Researcher: The target is an LPP20 family lipoprotein from a Candidatus Lambdaproteobacteria bacterium.

Target sequence: MKKLIIILGISLALSACGKSPAVKTGSEISDTPEWVQTMGLYKKGEGAIGSSPKSGLGSQVQREDATLSARNALAQNIDIKVQSAISQTRQRLIEQGIAGASELGTLQTQNAARGMVNQRLKNSRPIKQWKDPESEELYVWVTIEQVDLDRMAGDVHGKIIRKQLKEAGEQHKETIRDTFNEEFEKQFSR

Starting binder: QYKAFSKEERREFRRGLRAIRQDYYAALARIGDDDIEERQRAFKKHQRAQAELRQEFLRRKRQ

Predicted starting complex, target first:
């Protein structure tokens, strides 16, 4: 019974545990590209998709709108992960008794980190597009590379978190770096 | 091995993906930018919904 269930229902991830037969990729579910199906998953960094319906203003306007949509999606998804890493870092630094760690929960800290993330996202680029043949909706895939994520992490702990902690930031700089990098890696783990 | 999907089934899958995206952005619009925990929950829920939709369609065609 359990062997039949594994054979009948297991995707590639679950199949790796169960020794199931080879399973066709998700691209065979539809003629939709896999990067659309995964909503922009990018293994060499981070990615997102955006889209725009067919526009009476022409195909160039549609492409620009879809690209802006994708950049905004990437920014929002990365901000969520960065803010979560800061929040977890705050909790761990409070538990370690590091003075001023509660300042990492302020709106000022959140907005500063958001600005830093947005600055780094200027390096994002559209790498693919696809038009749905039925609806004519245009999809765009926007990505950043792992090197840009690594630089972003350095900016956040080195320029934002340490600054908010004032003297404690300098006194505990290695702990702050190591703690934030650990939480950042957890958030961006693929 | 999976059976090929019909044009209507592929259309249904694309509609499902679009609905998941729309639900996610609607949730984020209701959640404040400063509510970090709820924004993270919405993001993870949307990832799970996408994975579940894909797995559901694969199961329909299992032979």
């Amino acid at each position: 019974m359990k062997k039949l269930i594994i054979i009948l229902g297991i995707s590639l991830a679950l199949s790796a545990c169960g020794k199931s037969p080879a399973v066709k990729t998700g691209s065979e579910i539809s003629d939709t590209p896999e990067w659309v199906q995964t909503m922009g998953l990018y293994k060499k960094g981070e990615g997102a998709i955006g889209s725009s319906p067919k526009s009476g203003l022409g195909s160039q306007v549609q492409r620009e709108d879809a690209t802006l949509s994708a950049r905004n999606a990437l920014a929002q998804n990365i901000d969520i992960k960065v803010q979560s890493a800061i929040s977890q870092t705050r909790q761990r630094l409070i538990e370690q008794g590091i003075a001023g760690a509660s300042e990492l929960g302020t709106l000022q800290t959140q907005n500063a980190a958001r600005g830093m993330v947005n600055q780094r996202l200027k390096n994002s680029r559209p790498i693919k597009q696809w038009k749905d043949p039925e609806s004519e909706e245009l999809y765009v895939w926007v990505t950043i590379e792992q090197v840009d994520l690594d630089r972003m992490a350095g900016d956040v702990h080195g320029k934002i978190i340490r600054k908010q902690l004032k003297e404690a930031g300098e006194q505990h700089k290695e702990t702050i770096r190591d703690t934030f990098n650990e939480e950042f890696e957890k958030q961006f783990s693929r | 091995q999976y059976k090929a999907f019909s044009k209507e089934e592929r259309r249904e899958f694309r509609r499902g993906l679009r609905a998941i995206r729309q639900d996610y952005y609607a949730a984020l619009a209701r959640i404040g930018d400063d509510d970090i925990e709820e924004r993270q929950r919405a993001f993870k829920k949307h990832q799970r919904a996408q994975a579940e939709l894909r797995q559901e369609f694969l199961r329909r065609k299992r032979q």

Modeller: All structures and binding effects here are computed predictions, not measurements.

Researcher: The first mutant combines D33L and F43Y. The binder's loop residue Asp33 contacts target Arg114, and Phe43, in helix 2, rests against target Asn77, Ile80 and Lys81. What happens?

Modeller: The pair is predicted to be strongly beneficial and becomes the running best. Leu33 keeps the packing and backbone hydrogen bond with Arg114, while Tyr43 keeps the ring's contacts and adds a hydrogen bond to Lys81. The pose shifts, and binder Arg39 no longer sits near the like-charged Arg114. Either change could help, and neither substitution can take the credit alone.

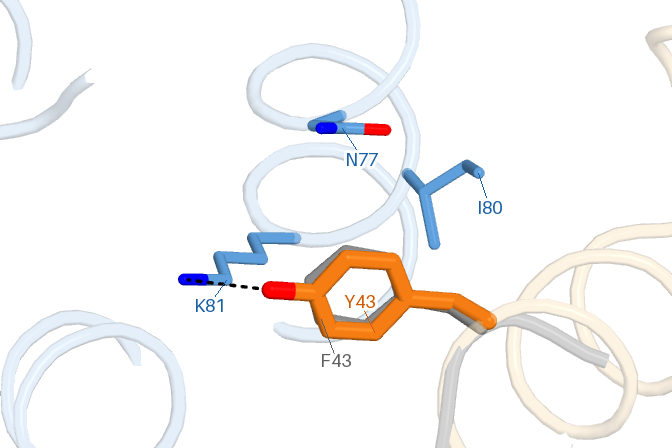
F43Y beside target Asn77, Ile80 and Lys81, with the old side chain gray, the new one orange and target residues blue. Throughout, dashed lines are the polar contacts of just the one model drawn; some don't hold up in repeat predictions, and the text doesn't count them.

Researcher: What about Y25Q in helix 1, where the tyrosine only grazes target Ile49, Ala73 and Gln76?

Modeller: It is predicted to be beneficial and is carried forward. Gln25 hydrogen-bonds to Gln76, and in a shifted pose binder Gln40 gains a bond to target Ser84, though some packing on target Ile29 goes. A flexible amide probably suits this spot better than an underused ring.

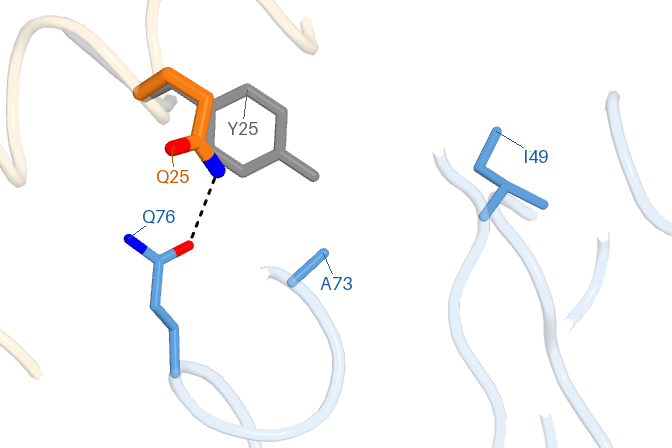
Y25Q with target Ile49, Ala73 and Gln76.

Researcher: Leu58, late in helix 2, lies against target Ile29. How does L58K fare?

Modeller: The prediction is neutral, so the running best stands. Lysine still packs on Ile29, presumably using its hydrocarbon stem in place of the leucine.

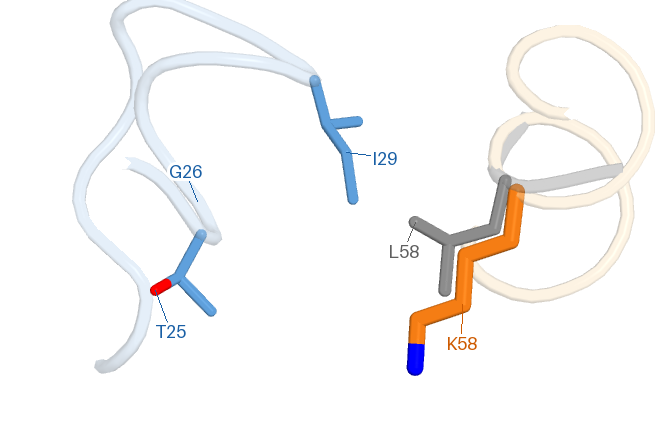
L58K with target Thr25, Gly26 and Ile29.

Researcher: The binder's Tyr2, in the opening loop, also touches Ile29. And Y2W?

Modeller: That too is predicted to be neutral and is not kept. The larger ring settles on target Gly26 instead, apparently trading one contact for another of similar worth.

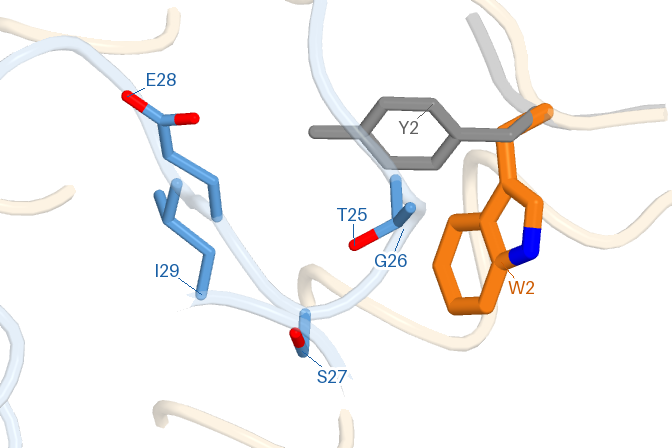
Y2W with target Thr25, Gly26, Ser27, Glu28 and Ile29.

Researcher: Next are K7A and Y24R, both in helix 1. Lys7 brushes target Glu134, and Tyr24 hydrogen-bonds to target Asn77.

Modeller: Together they are predicted to be deleterious and are dropped. Ala7 has no steady contact, while Arg24 still bonds to Asn77. Elsewhere, binder Leu17 and His46 lose their packing on target Met39, the Gln40 bond to Ser84 goes, and binder Arg39 again approaches target Arg114. Those changes may outweigh new packing by binder Ile36, but neither substitution can be singled out.

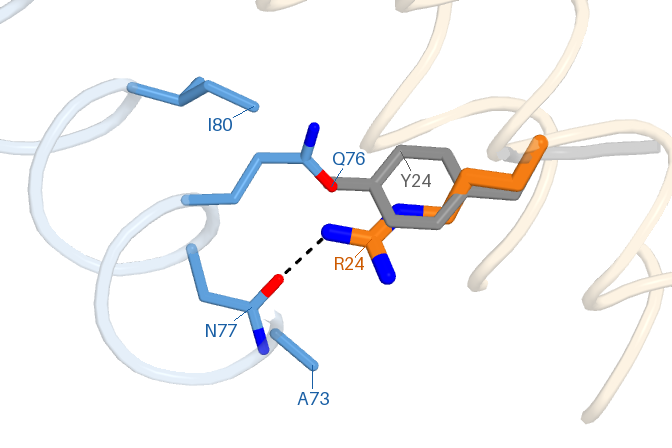
Y24R with target Ala73, Gln76, Asn77 and Ile80.

Researcher: Arg21 in helix 1 packs against target Met39 and Ile49 and hydrogen-bonds to target Ser51. What does R21W do?

Modeller: A deleterious effect is predicted, leaving the running best unchanged. Trp21 gives up those partners for target Ala73, and the pose moves. Arginine offers a long stem for packing and a polar tip for bonding, a combination that a rigid ring probably cannot reproduce here.

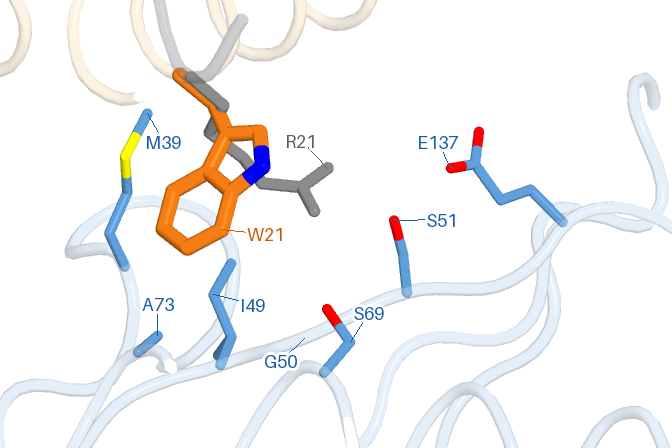
R21W with target Met39, Ile49, Gly50, Ser51, Ser69, Ala73 and Glu137.

Researcher: In helix 2, Arg39 forms a salt bridge with target Asp79 and leans on Ile80. What about R39F?

Modeller: This mutant is predicted to be strongly deleterious and is discarded. No reliable binding pose emerges, so there are no new contacts to describe. Phenylalanine cannot pair with the charge of Asp79, which suggests that the salt bridge is an anchor.

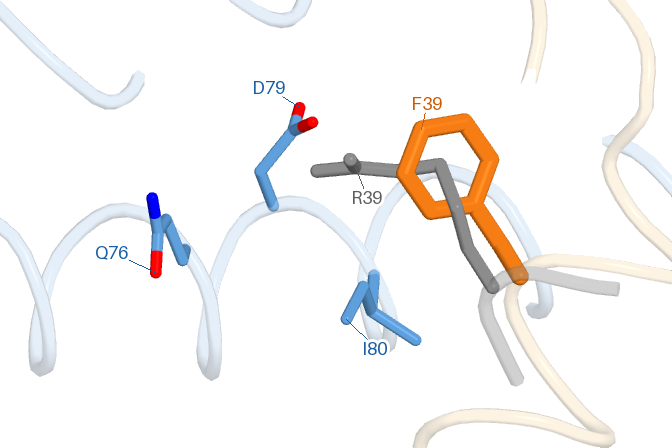
R39F with target Gln76, Asp79 and Ile80.

Researcher: Now R21H with L33K. Arg21 has its contacts with target Met39, Ile49 and Ser51, and Leu33 bonds through its backbone to target Arg114.

Modeller: The combination is predicted to be deleterious and is not adopted. In a shifted pose, the shorter His21 only skims Ile49. Lys33 keeps the backbone bond and packs on Arg114, but brings a positive charge next to it. Lost reach and repulsion are both plausible causes.

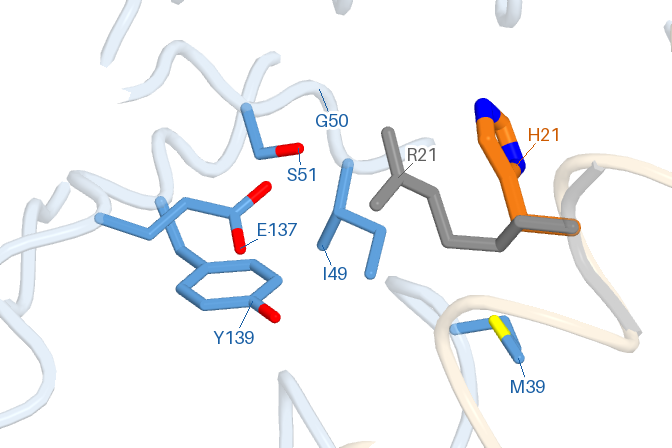
R21H with target Met39, Ile49, Gly50, Ser51, Glu137 and Tyr139.

Researcher: How about L17F with R39H? Leu17, in helix 1, nestles against target Val36, Gln37 and Met39, while binder Arg39 pairs with Asp79.

Modeller: The predicted effect is strongly deleterious, and both are dropped. The complex again has no dependable pose. Histidine is short and mostly uncharged, so it is a poor partner for Asp79. Since replacing Arg39 alone is already so costly, this says little about Phe17.

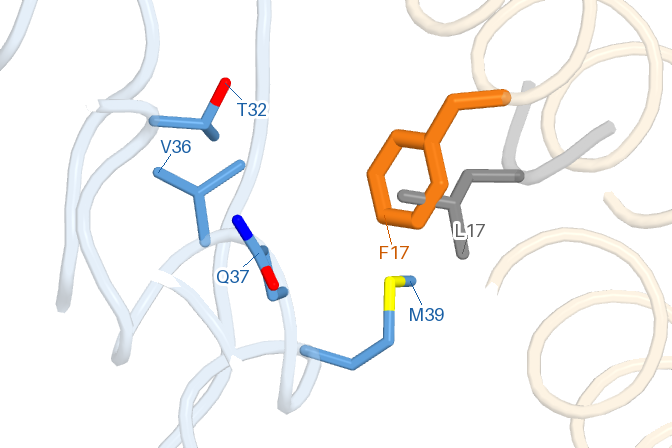
L17F with target Thr32, Val36, Gln37 and Met39.

Researcher: Leu28 in helix 1 sits against target Gln76 and Ile80. What comes of L28F?

Modeller: It is predicted to be strongly deleterious, so leucine stays. Phe28 touches the same residues, but binder Gln25 loses its bond to Gln76, and more distant contacts are both lost and gained. The ring may crowd its neighbour, although the contacts do not fully explain so large a drop.

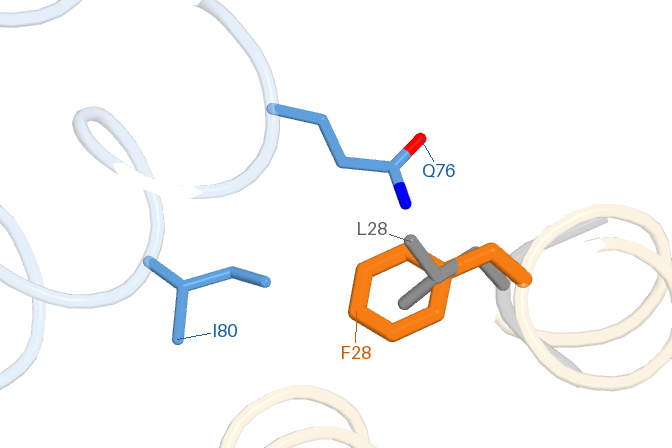
L28F with target Gln76 and Ile80.

Researcher: Then R10N and Q40Y. Arg10, in helix 1, packs on target Ser30 and Asp31 and forms a salt bridge with the latter. Gln40, in helix 2, hydrogen-bonds to target Ser84 and Gln187.

Modeller: This pair is predicted to be beneficial and becomes the running best. Asn10 trades the salt bridge for hydrogen bonds to Ser30 and the backbone of Asp31. Tyr40 keeps a bond to Gln187 and packs on it, Ile80 and Ser84. A short amide seems to fit the target's loop and a ring its helical surface, but their contributions are not separated.

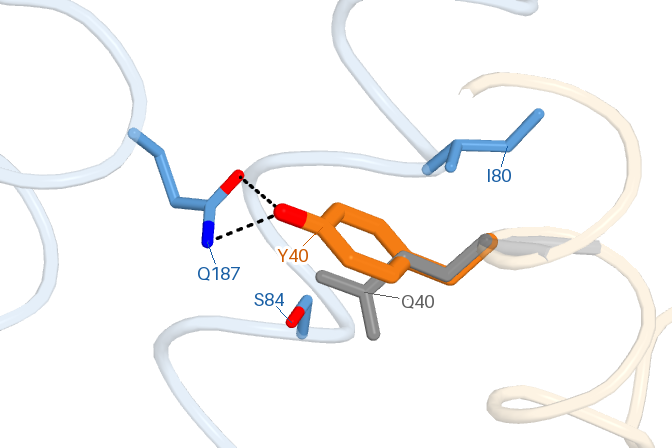
Q40Y with target Ile80, Ser84 and Gln187.

Researcher: What if Y24F accompanies L58K? Tyr24 bonds to target Asn77, and Leu58 touches target Ile29.

Modeller: They are predicted to be neutral and are not retained. Phe24 only grazes Asn77 and Ile80, and Lys58 has no steady partner this time. Neither original contact appears essential.

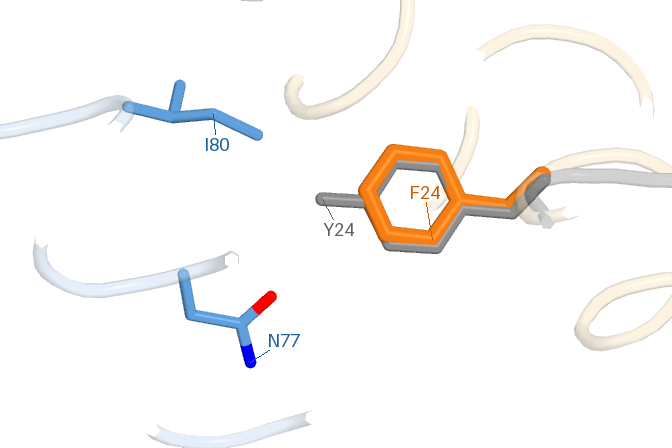
Y24F with target Asn77 and Ile80.

Researcher: Binder Tyr40 covers target Ile80, Ser84 and Gln187, bonding to the last. And Y40L?

Modeller: Neutral is the prediction, and tyrosine stays. Leu40 packs only on Ile80, while binder Ile36 picks up target Ser84 and Ser87, perhaps compensating. The ring and its hydrogen bond seem replaceable.

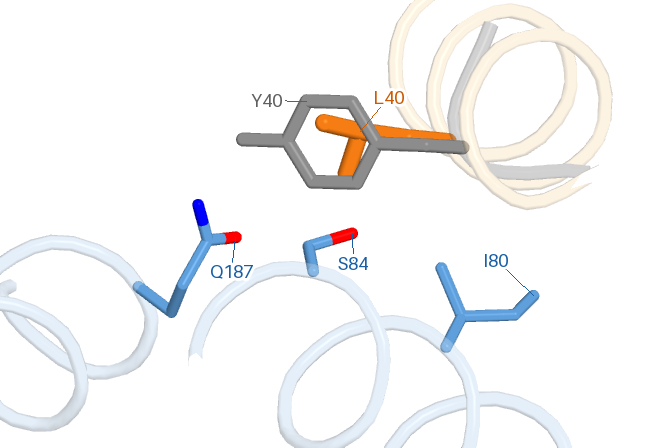
Y40L with target Ile80, Ser84 and Gln187.

Researcher: Asp34, in the loop between the binder's helices, rests on target Leu107. What does D34N do?

Modeller: It is predicted to be neutral and is not taken up. Asn34 keeps that contact and adds a hydrogen bond to target Arg114. The bond may merely offset the loss of a negative charge near that arginine.

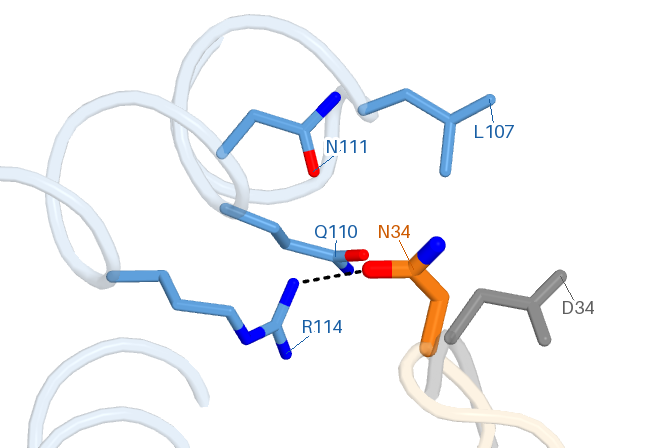
D34N with target Leu107, Gln110, Asn111 and Arg114.

Researcher: Consider K3R with N10M. Lys3, in the opening loop, brushes target Ile29, and Asn10 bonds to target Ser30 and the Asp31 backbone.

Modeller: This mutant is predicted to be deleterious and is set aside. Arg3 finds no steady partner, and Met10 only packs on Ser30. The pose shifts, and binder Phe5 loses its backbone bond with Ile29. Losing the asparagine's hydrogen bonds is a likely cause, though K3R may contribute.

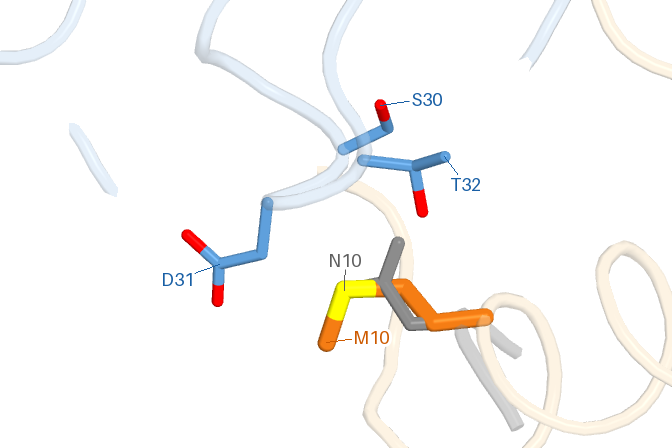
N10M with target Ser30, Asp31 and Thr32.

Researcher: And Y24F alone, removing the hydroxyl from the tyrosine that bonds to target Asn77?

Modeller: The substitution is predicted to be neutral, so nothing is carried forward. Phe24 again makes only glancing contact with Asn77 and Ile80. The hydrogen bond probably earns little over bonding with water.

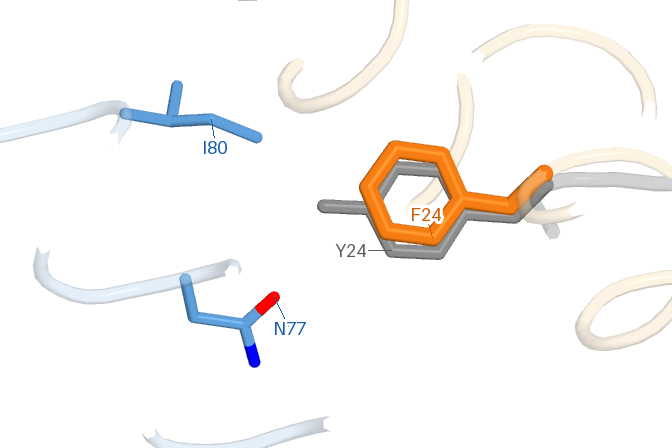
Y24F with target Asn77 and Ile80.

Researcher: What about I36P and Q50V in helix 2? Ile36 packs on target Gln83 and Gln110. Gln50 lies against target Thr38 and Met39 and bonds to the Thr38 backbone.

Modeller: A neutral effect is predicted, and the running best holds. Pro36 and Val50 preserve the packing, though the hydrogen bond goes. Proline is probably tolerated because it sits near the start of the helix, where its missing backbone NH matters little.

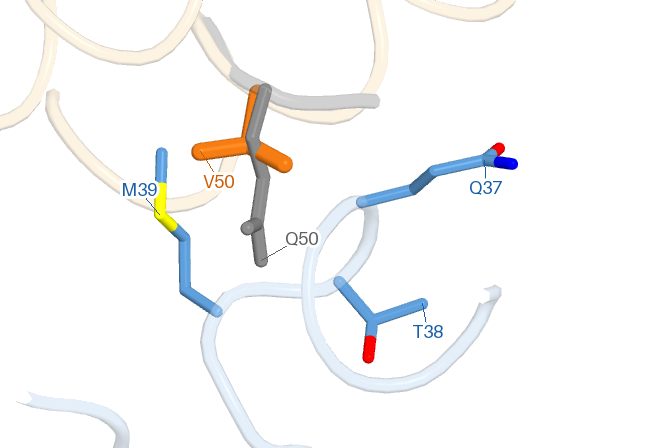
Q50V with target Gln37, Thr38 and Met39.

Researcher: Which design is best overall?

Modeller: The one carrying R10N, Y25Q, D33L, Q40Y and F43Y. It is predicted to be a large improvement on the start, with a confidently modelled interface.

Final binder: QYKAFSKEENREFRRGLRAIRQDYQAALARIGLDDIEERYRAYKKHQRAQAELRQEFLRRKRQ

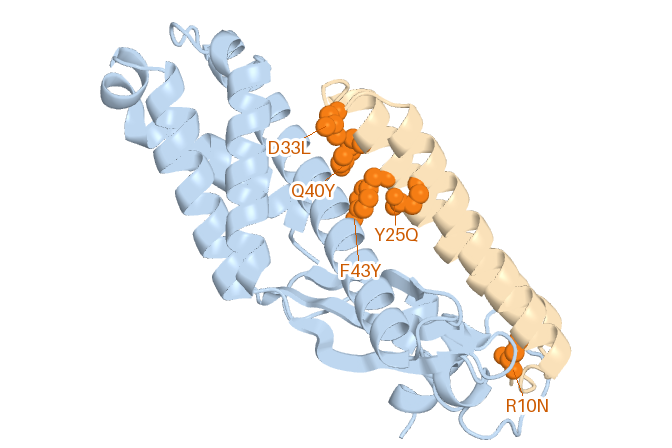
The final complex, with the target pale blue, the binder pale orange and side chains that differ from the start as orange spheres.

Researcher: So what does this target want from a binder?

Modeller: The predictions favor arginine at binder position 39 to pair with target Asp79, and at 21 to span target Met39 and Ser51. Around target Gln76 and Ile80, they favor glutamine at 25 and leucine at 28. Binder Asn10 against the target's Ser30 and Asp31, Leu33 beside target Arg114, and Tyr43 bonding to target Lys81 are also favored, though each arrives with another substitution. Position 40 takes tyrosine or leucine against target Ile80.

Binder Arg11, Arg14 and Arg18 form modelled salt bridges with the target's acidic Asp31, Asp132, Glu134 and Glu137, but no mutant tests them. Binder positions 2, 34, 36, 50 and 58 tolerate the substitutions tried, and 24 can do without its hydroxyl.

The predictions argue against rings at binder positions 21, 28 and 39 and, more tentatively, against positive charge close to target Arg114 or losing the hydrogen bonds at binder position 10.